Engineer: The target is the XisI protein from Cuspidothrix issatschenkoi: MDRIETYRNMIRNALKSYLDISYANANIRNRAAFDSESDQYLIISEGWAEKKHLHSCLIHIEIINGKVWIQCDNTEYGVANELMQSGIPKEDIVLGFHEPNVRQYTGFAVA

The starting minibinder is: GEVNEEKFYEAIKDEIDEILKKVGIDPDEVSEEEKKAAAKRLLESGRVVDPFPPPPGYTRLSAILNDGRVIITFRDEEGNTYIFIIDAVPDNQ

The two are predicted to dock like this:
């Protein structure tokens, strides 16, 4: 299995844990949209807390030029930590939710 | 690469102040230590500053600032997960 296909599997495995979350006080669920043709990997939170509609991106990852870009991460722990624990090298992870000039201070890849 | 928390904070501290204003918190009433803690949380995630501490006995799982809303999830000591959606400027709109 080539490196990019390995990364695809690692991303899917890291994100699937968020699908198990249920909320005691709301009809809200996390849903996956994984597309390996475009290398787009999303977790969307959607549903209703009483009269309030929720539709929000929790996590958005894509693969660009052989690196794993985290374009959105609204988790407390940080999905980059999940990806590193799965075996993706830190130098192959880009925190895309930061401005390019800030990325140099994070320890992850700049691009 | 190596993490530089101090330079990271200096690079984003104005953004932290703007986020606090969006959720109705005066940045001058938040200590530098609290802002640095928020910056450290932002270092590895894209979530915005979360101004609300978890209630006693709860663990915060995620927090999202989205279009004037704060979306926060907690887990209690029994493992139940809760989600709260809070308007950033309730009663003074």
């Amino acid at each position: 299995m080539d490196r990019i296909e390995t990364y695809r599997n690692m991303i899917r495995n890291a994100l699937k844990s968020y699908l198990d979350i249920s909320y005691a006080n709301a009809n809200i669920r996390n849903r996956a949209a994984f597309d390996s043709e475009s290398d787009q990997y999303l977790i969307i939170s959607e549903g209703w807390a009483e009269k309030k509609h929720l539709h929000s991106c929790l996590i958005h990852i894509e693969i660009i030029n052989g690196k794993v870009w985290i374009q959105c991460d609204n988790t407390e722990y940080g999905v980059a930590n999940e990806l590193m624990q799965s075996g993706i090298p830190k130098e192959d992870i880009v925190l895309g939710f930061h401005e390019p000039n800030v990325r140099q201070y994070t320890g992850f890849a700049v691009a | 690469g190596e993490v530089n928390e101090e330079k990271f904070y200096e690079a984003i501290k104005d953004e932290i102040d703007e986020i606090l204003k969006k959720v109705g918190i005066d940045p001058d009433e938040v200590s530098e230590e609290e802002k640095k803690a928020a910056a450290k949380r932002l270092l590895e995630s894209g979530r915005v500053v979360d101004p609300f501490p978890p209630p006693p006995g709860y663990t915060r799982l995620s927090a999202i600032l989205n279009d004037g809303r704060v979306i926060i999830t907690f887990r209690d000591e029994e493992g139940n997960t809760y989600i709260f959606i809070i308007d950033a400027v309730p009663d003074n709109q």

Analyst: Every structure and binding outcome here comes from computation rather than experiment.

Engineer: Does changing the binder's T to F at position 73 and I to Y at position 83 favour binding?

Analyst: It disfavours predicted binding. Binder T73 and I83 both rest against target Y23, and I83 also meets target I28. The mutant cannot be placed reliably, so crowding by two aromatic rings is only a possible explanation.

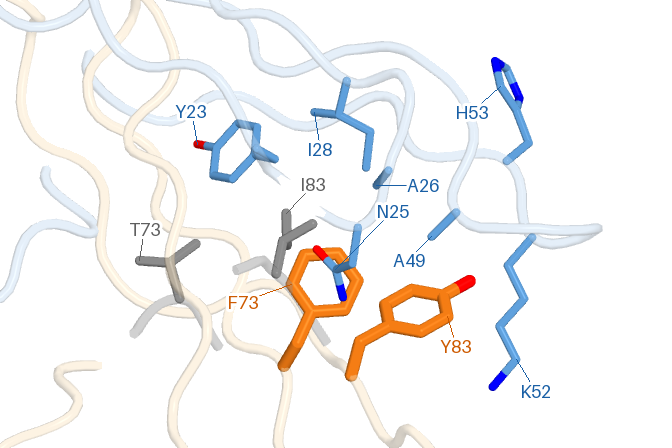
T to F at position 73 and I to Y at position 83, overlaid on the earlier pose near target Y23 and I28, with old side chains gray, new ones orange and target residues blue. In every panel, a dashed line is a polar contact in that particular model; a bond that most other predictions lack is treated as absent in the text.

Engineer: How would you classify R to A at position 47 with Y to K at position 82?

Analyst: Neutral for predicted affinity. Binder position 47 loses its salt bridge to target E76, and position 82 loses target A24. New contacts may compensate: binder N80 reaches A24, and binder D87 pairs with target K52. The starting design stays.

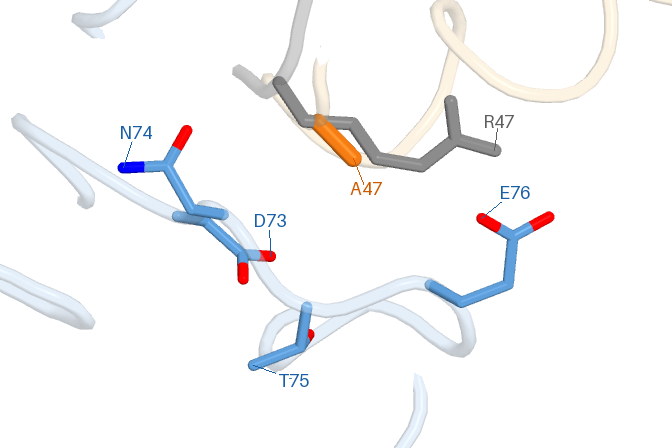
R to A at position 47, beside target D73, N74 and E76.

Engineer: How does G to A at position 1 with R to Q at position 47 compare with the running best?

Analyst: Its predicted affinity matches closely, so it is not adopted. Binder A1 touches target G107 in place of a backbone hydrogen bond. Binder Q47 replaces the salt bridge to target E76 with a hydrogen bond, suggesting that charge is dispensable at position 47.

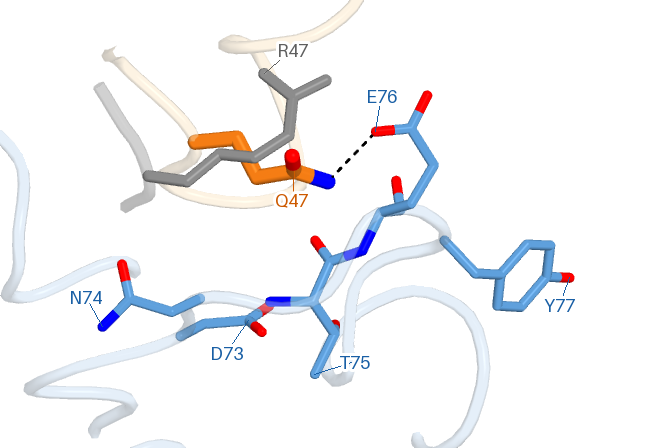
R to Q at position 47, beside target T75 and E76.

Engineer: Which way does binding move with N to D at position 66 and T to D at position 81?

Analyst: Upward in the predictions, making this the running best. Binder D66 retains the hydrogen bond to target S56, and binder D81 still meets target I21, Y23 and A24. Binder I64 gains contact with target L58, but these largely unchanged contacts do not clearly explain the improvement.

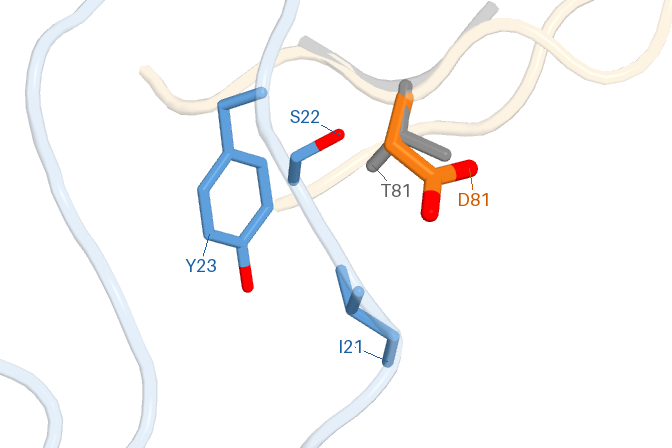
T to D at position 81, beside target I21, S22 and Y23.

Engineer: Would you keep R to Y at position 47 with L to P at position 61?

Analyst: Drop it; predicted binding suffers greatly, and no dependable pose emerges. Binder R47 and L61 make backbone hydrogen bonds to target D73 and E76, respectively. Proline lacks an amide hydrogen and could disrupt the strand's pairing, though tyrosine may also contribute.

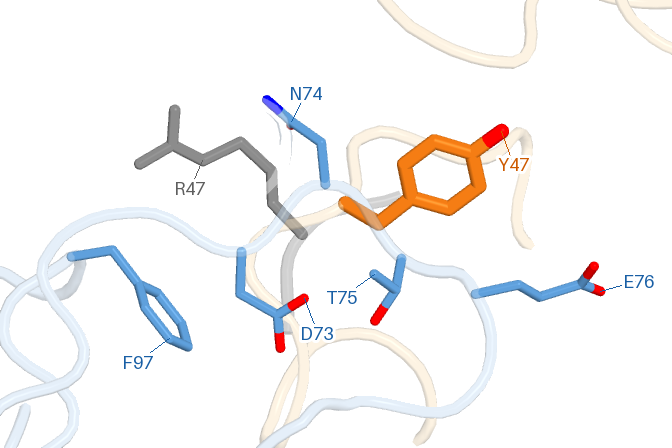
R to Y at position 47, with target D73, E76 and F97.

Engineer: Is binding favoured by I to W at position 12 with Y to V at position 82?

Analyst: It is strongly disfavoured in the predictions. Binder I12 lies against target V102, and binder Y82 against target A24 and N25. Tryptophan may be too bulky and valine too short, but the mutant's placement is too uncertain to tell.

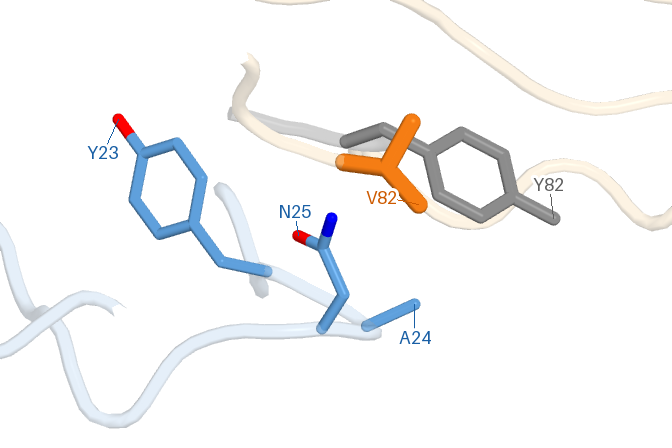
Y to V at position 82, with target Y23, A24 and N25.

Engineer: Classify L to Y at position 42 with S to D at position 62.

Analyst: Detrimental to predicted affinity. Binder Y42 adds packing against target H98, and binder D62 gains a hydrogen bond to the backbone of target E76. Those gains do not explain the decline, although placing a carboxylate near acidic E76 could be costly.

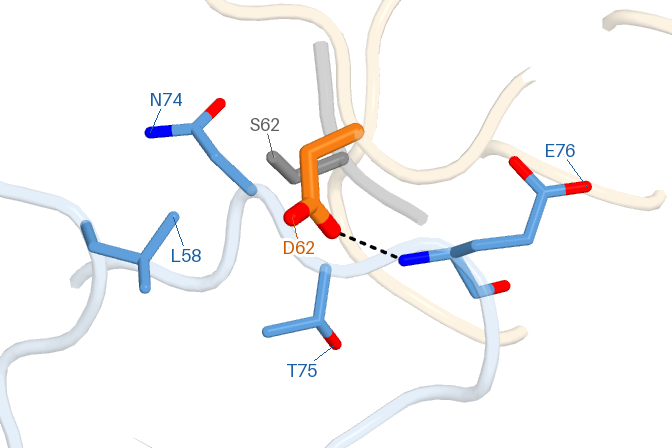
S to D at position 62, beside target L58, T75 and E76.

Engineer: How does the mutant with D to N at position 66, D to T at position 81 and D to P at position 87 compare?

Analyst: It falls short of the running best in predicted affinity. Binder position 66 loses its hydrogen bond to target S56, position 87 its salt bridge to target K52, and binder I64 its contact with target L58. The two reversions and the proline may all contribute.

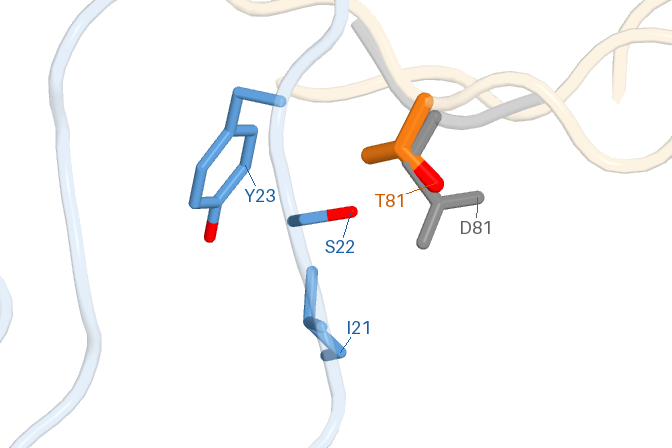
D to T at position 81, beside target I21, S22 and Y23.

Engineer: In which direction do I to Q at position 64 and T to Q at position 73 shift binding?

Analyst: No shift is predicted, so the running best stands. Binder Q64 trades packing against target L58 for hydrogen bonds to target S56 and N74, while binder D66 loses its bond to S56. Binder Q73 still touches target Y23. The gains and losses may cancel.

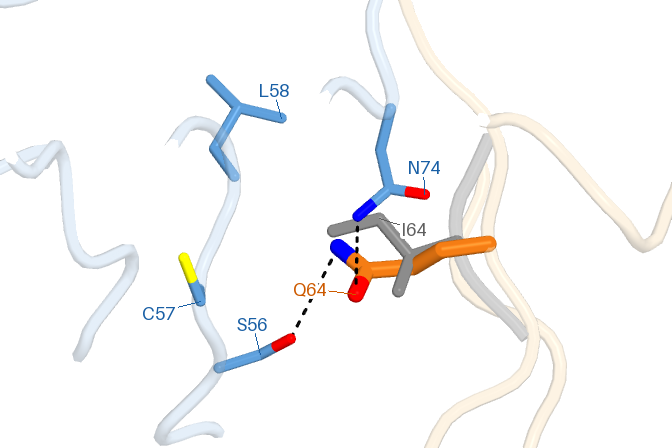
I to Q at position 64, beside target S56, L58 and N74.

Engineer: Keep or drop E to V at position 44 with G to Q at position 46?

Analyst: Keep it as the running best; predicted binding improves. Both old residues only graze the target. Binder V44 now contacts target F108, while binder Q46 lies against target C72, D73 and F97 and hydrogen-bonds to the D73 backbone. Either change could help by covering underused, partly aromatic surface.

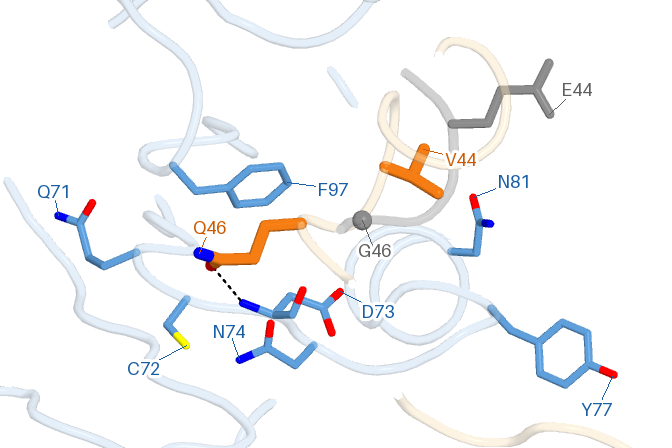
E to V at position 44 and G to Q at position 46 near target C72, D73 and F97, with the old binder overlaid on the new pose.

Engineer: Do A to Y at position 11 and D to L at position 81 favour binding?

Analyst: They strongly disfavour modelled binding. Binder position 11 switches from target Y105 to V102, which binder I12 stops touching, and binder L81 loses target I21. The larger tyrosine may displace the first helix, but its effect is not isolated.

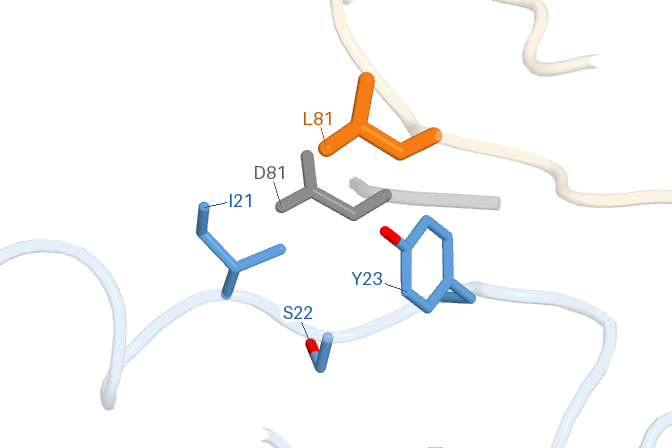
D to L at position 81, beside target I21, S22 and Y23.

Engineer: How do you classify R to E at position 69, Y to F at position 82 and I to L at position 85?

Analyst: Detrimental, by prediction. Binder position 69 exchanges a hydrogen bond to the backbone of target H53 for a salt bridge with target K52. Binder F82 preserves its contacts, and binder L85 adds target A49 and L54. The lost hydrogen bond may outweigh these additions.

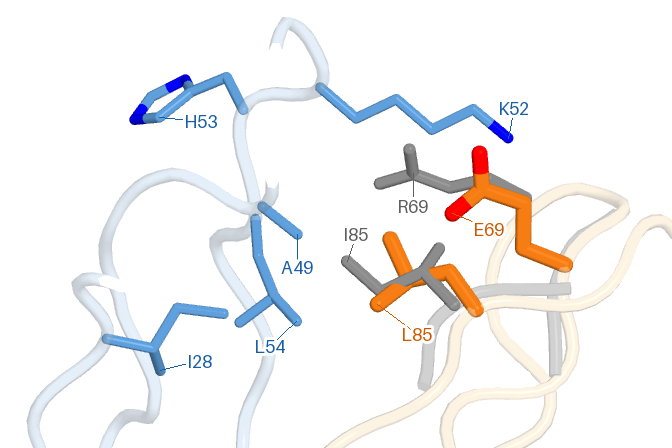
R to E at position 69 and I to L at position 85, beside target A49, K52, H53 and L54.

Engineer: How does L to F at position 43 with F to M at position 84 measure up?

Analyst: Its computed affinity falls short of the running best. Binder F43 keeps the backbone hydrogen bond to target H98 but loses target T106, suggesting that leucine's shape fits better. Binder position 84 has little target contact either way.

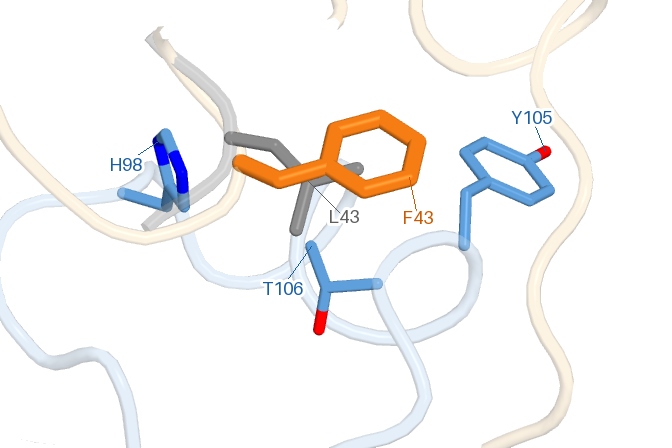
L to F at position 43, beside target H98, Y105 and T106.

Engineer: Where does binding go with R to W at position 60 and R to L at position 75?

Analyst: Downward, as modelled. Binder W60 touches target E76 but cannot replace arginine's salt bridge. Binder L61 and A63 also lose backbone hydrogen bonds to target E76 and N74, suggesting a loosened strand. Binder position 75 has little contact to lose.

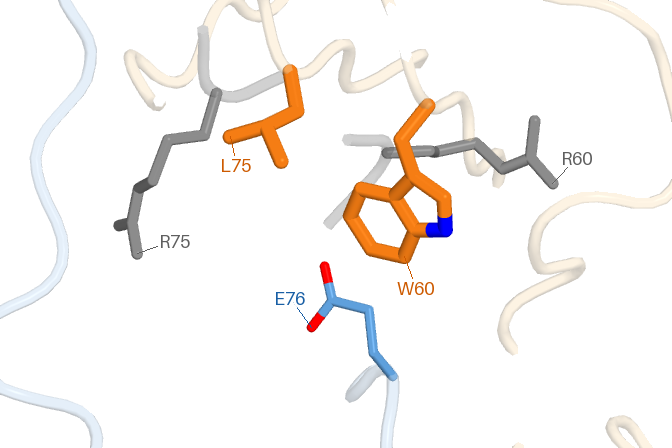
R to W at position 60 and R to L at position 75, with target E76 and the old binder overlaid on the new pose.

Engineer: Would you keep R to K at position 47 with S to N at position 62?

Analyst: Drop it; predicted binding suffers. Binder K47 bonds to the backbone of target E76 instead of forming a salt bridge. Binder N62 reaches target L58 and T75, perhaps displacing its neighbours: binder I64 loses L58, and binder D66 loses target S56.

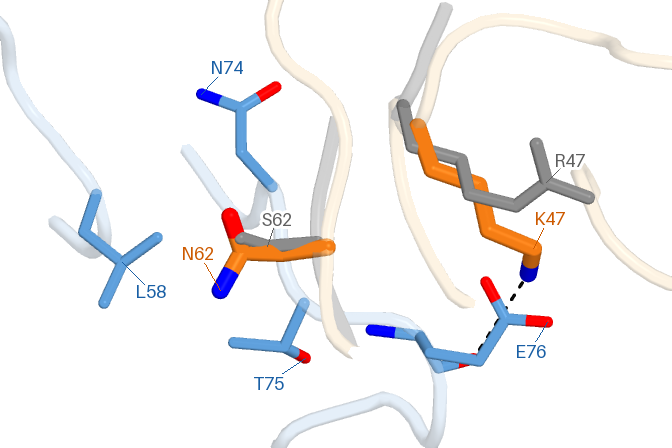
R to K at position 47 and S to N at position 62, beside target L58, T75 and E76.

Engineer: Does R to A at position 47 with I to L at position 83 favour binding?

Analyst: It favours predicted binding and becomes the running best. Binder A47 sits against target N74 and T75, while binder R41 takes over the salt bridge to target E76. Binder L83 adds hydrophobic contact with target L54. Either rearrangement could be responsible.

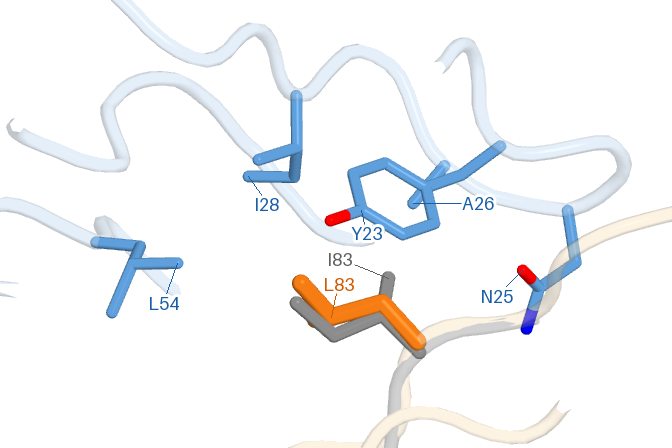
I to L at position 83, beside target Y23, I28 and L54.

Engineer: Classify I to K at position 12, D to E at position 66 and L to I at position 83.

Analyst: Enhancing for predicted affinity, so all three carry forward. Binder K12 swaps packing against target V102 for a hydrogen bond to target H98. Binder E66 maintains the bond to target S56, and binder I83 gives up target L54. The lysine's bond may help, but the changes are not separated.

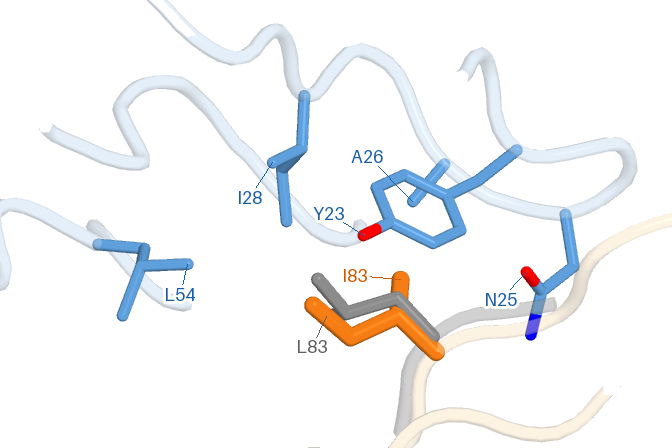
L to I at position 83, beside target Y23, I28 and L54.

Engineer: How does R to Y at position 41 with R to N at position 60 compare with the running best?

Analyst: It falls far short in predicted affinity. Both binder arginines form salt bridges with target E76, which their neutral replacements scarcely reach. Binder A47 also loses target N74 and T75. This suggests that E76 needs a positive partner.

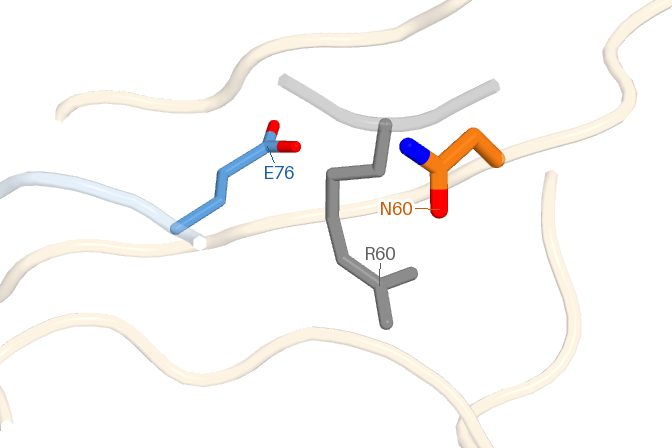
R to N at position 60 beside target E76, with the old binder overlaid on the new pose.

Engineer: Which design is best overall?

Analyst: The one carrying K12, V44, Q46, A47, E66 and D81. Its predicted binding is far better than the start's, with a confidently modelled interface: GEVNEEKFYEAKKDEIDEILKKVGIDPDEVSEEEKKAAAKRLLVSQAVVDPFPPPPGYTRLSAILEDGRVIITFRDEEGNDYIFIIDAVPDNQ

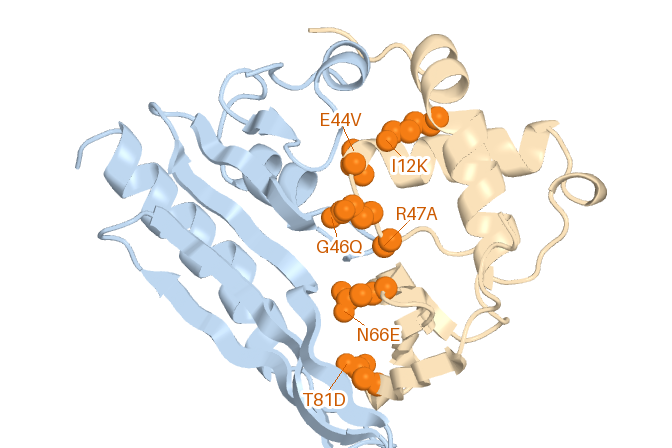
The final complex, with the target pale blue, the binder pale orange and side chains that differ from the start as orange spheres.

Engineer: What does this target want from a binder?

Analyst: The predictions favour positive charge beside target E76, supplied by binder R41 and R60, with room for a small residue at position 47. They favour hydrogen-bonding side chains at binder positions 12, 46 and 66, facing target H98, D73 and S56, and arginine at 69 for the backbone of target H53.

Nonpolar packing comes from binder F8 and L43 near target T106, binder I71 against target L54, and isoleucine or leucine at 83 against target Y23 and I28. Backbone hydrogen bonds from binder positions 46, 61, 63 and 81 secure the target's loops.

Because the changes come in groups, the warnings are inferences. The predictions argue against proline at binder position 61, aromatic replacements at 11, 12, 43, 73 or 83, enlarging binder S62, and removing the arginines at 41 and 60.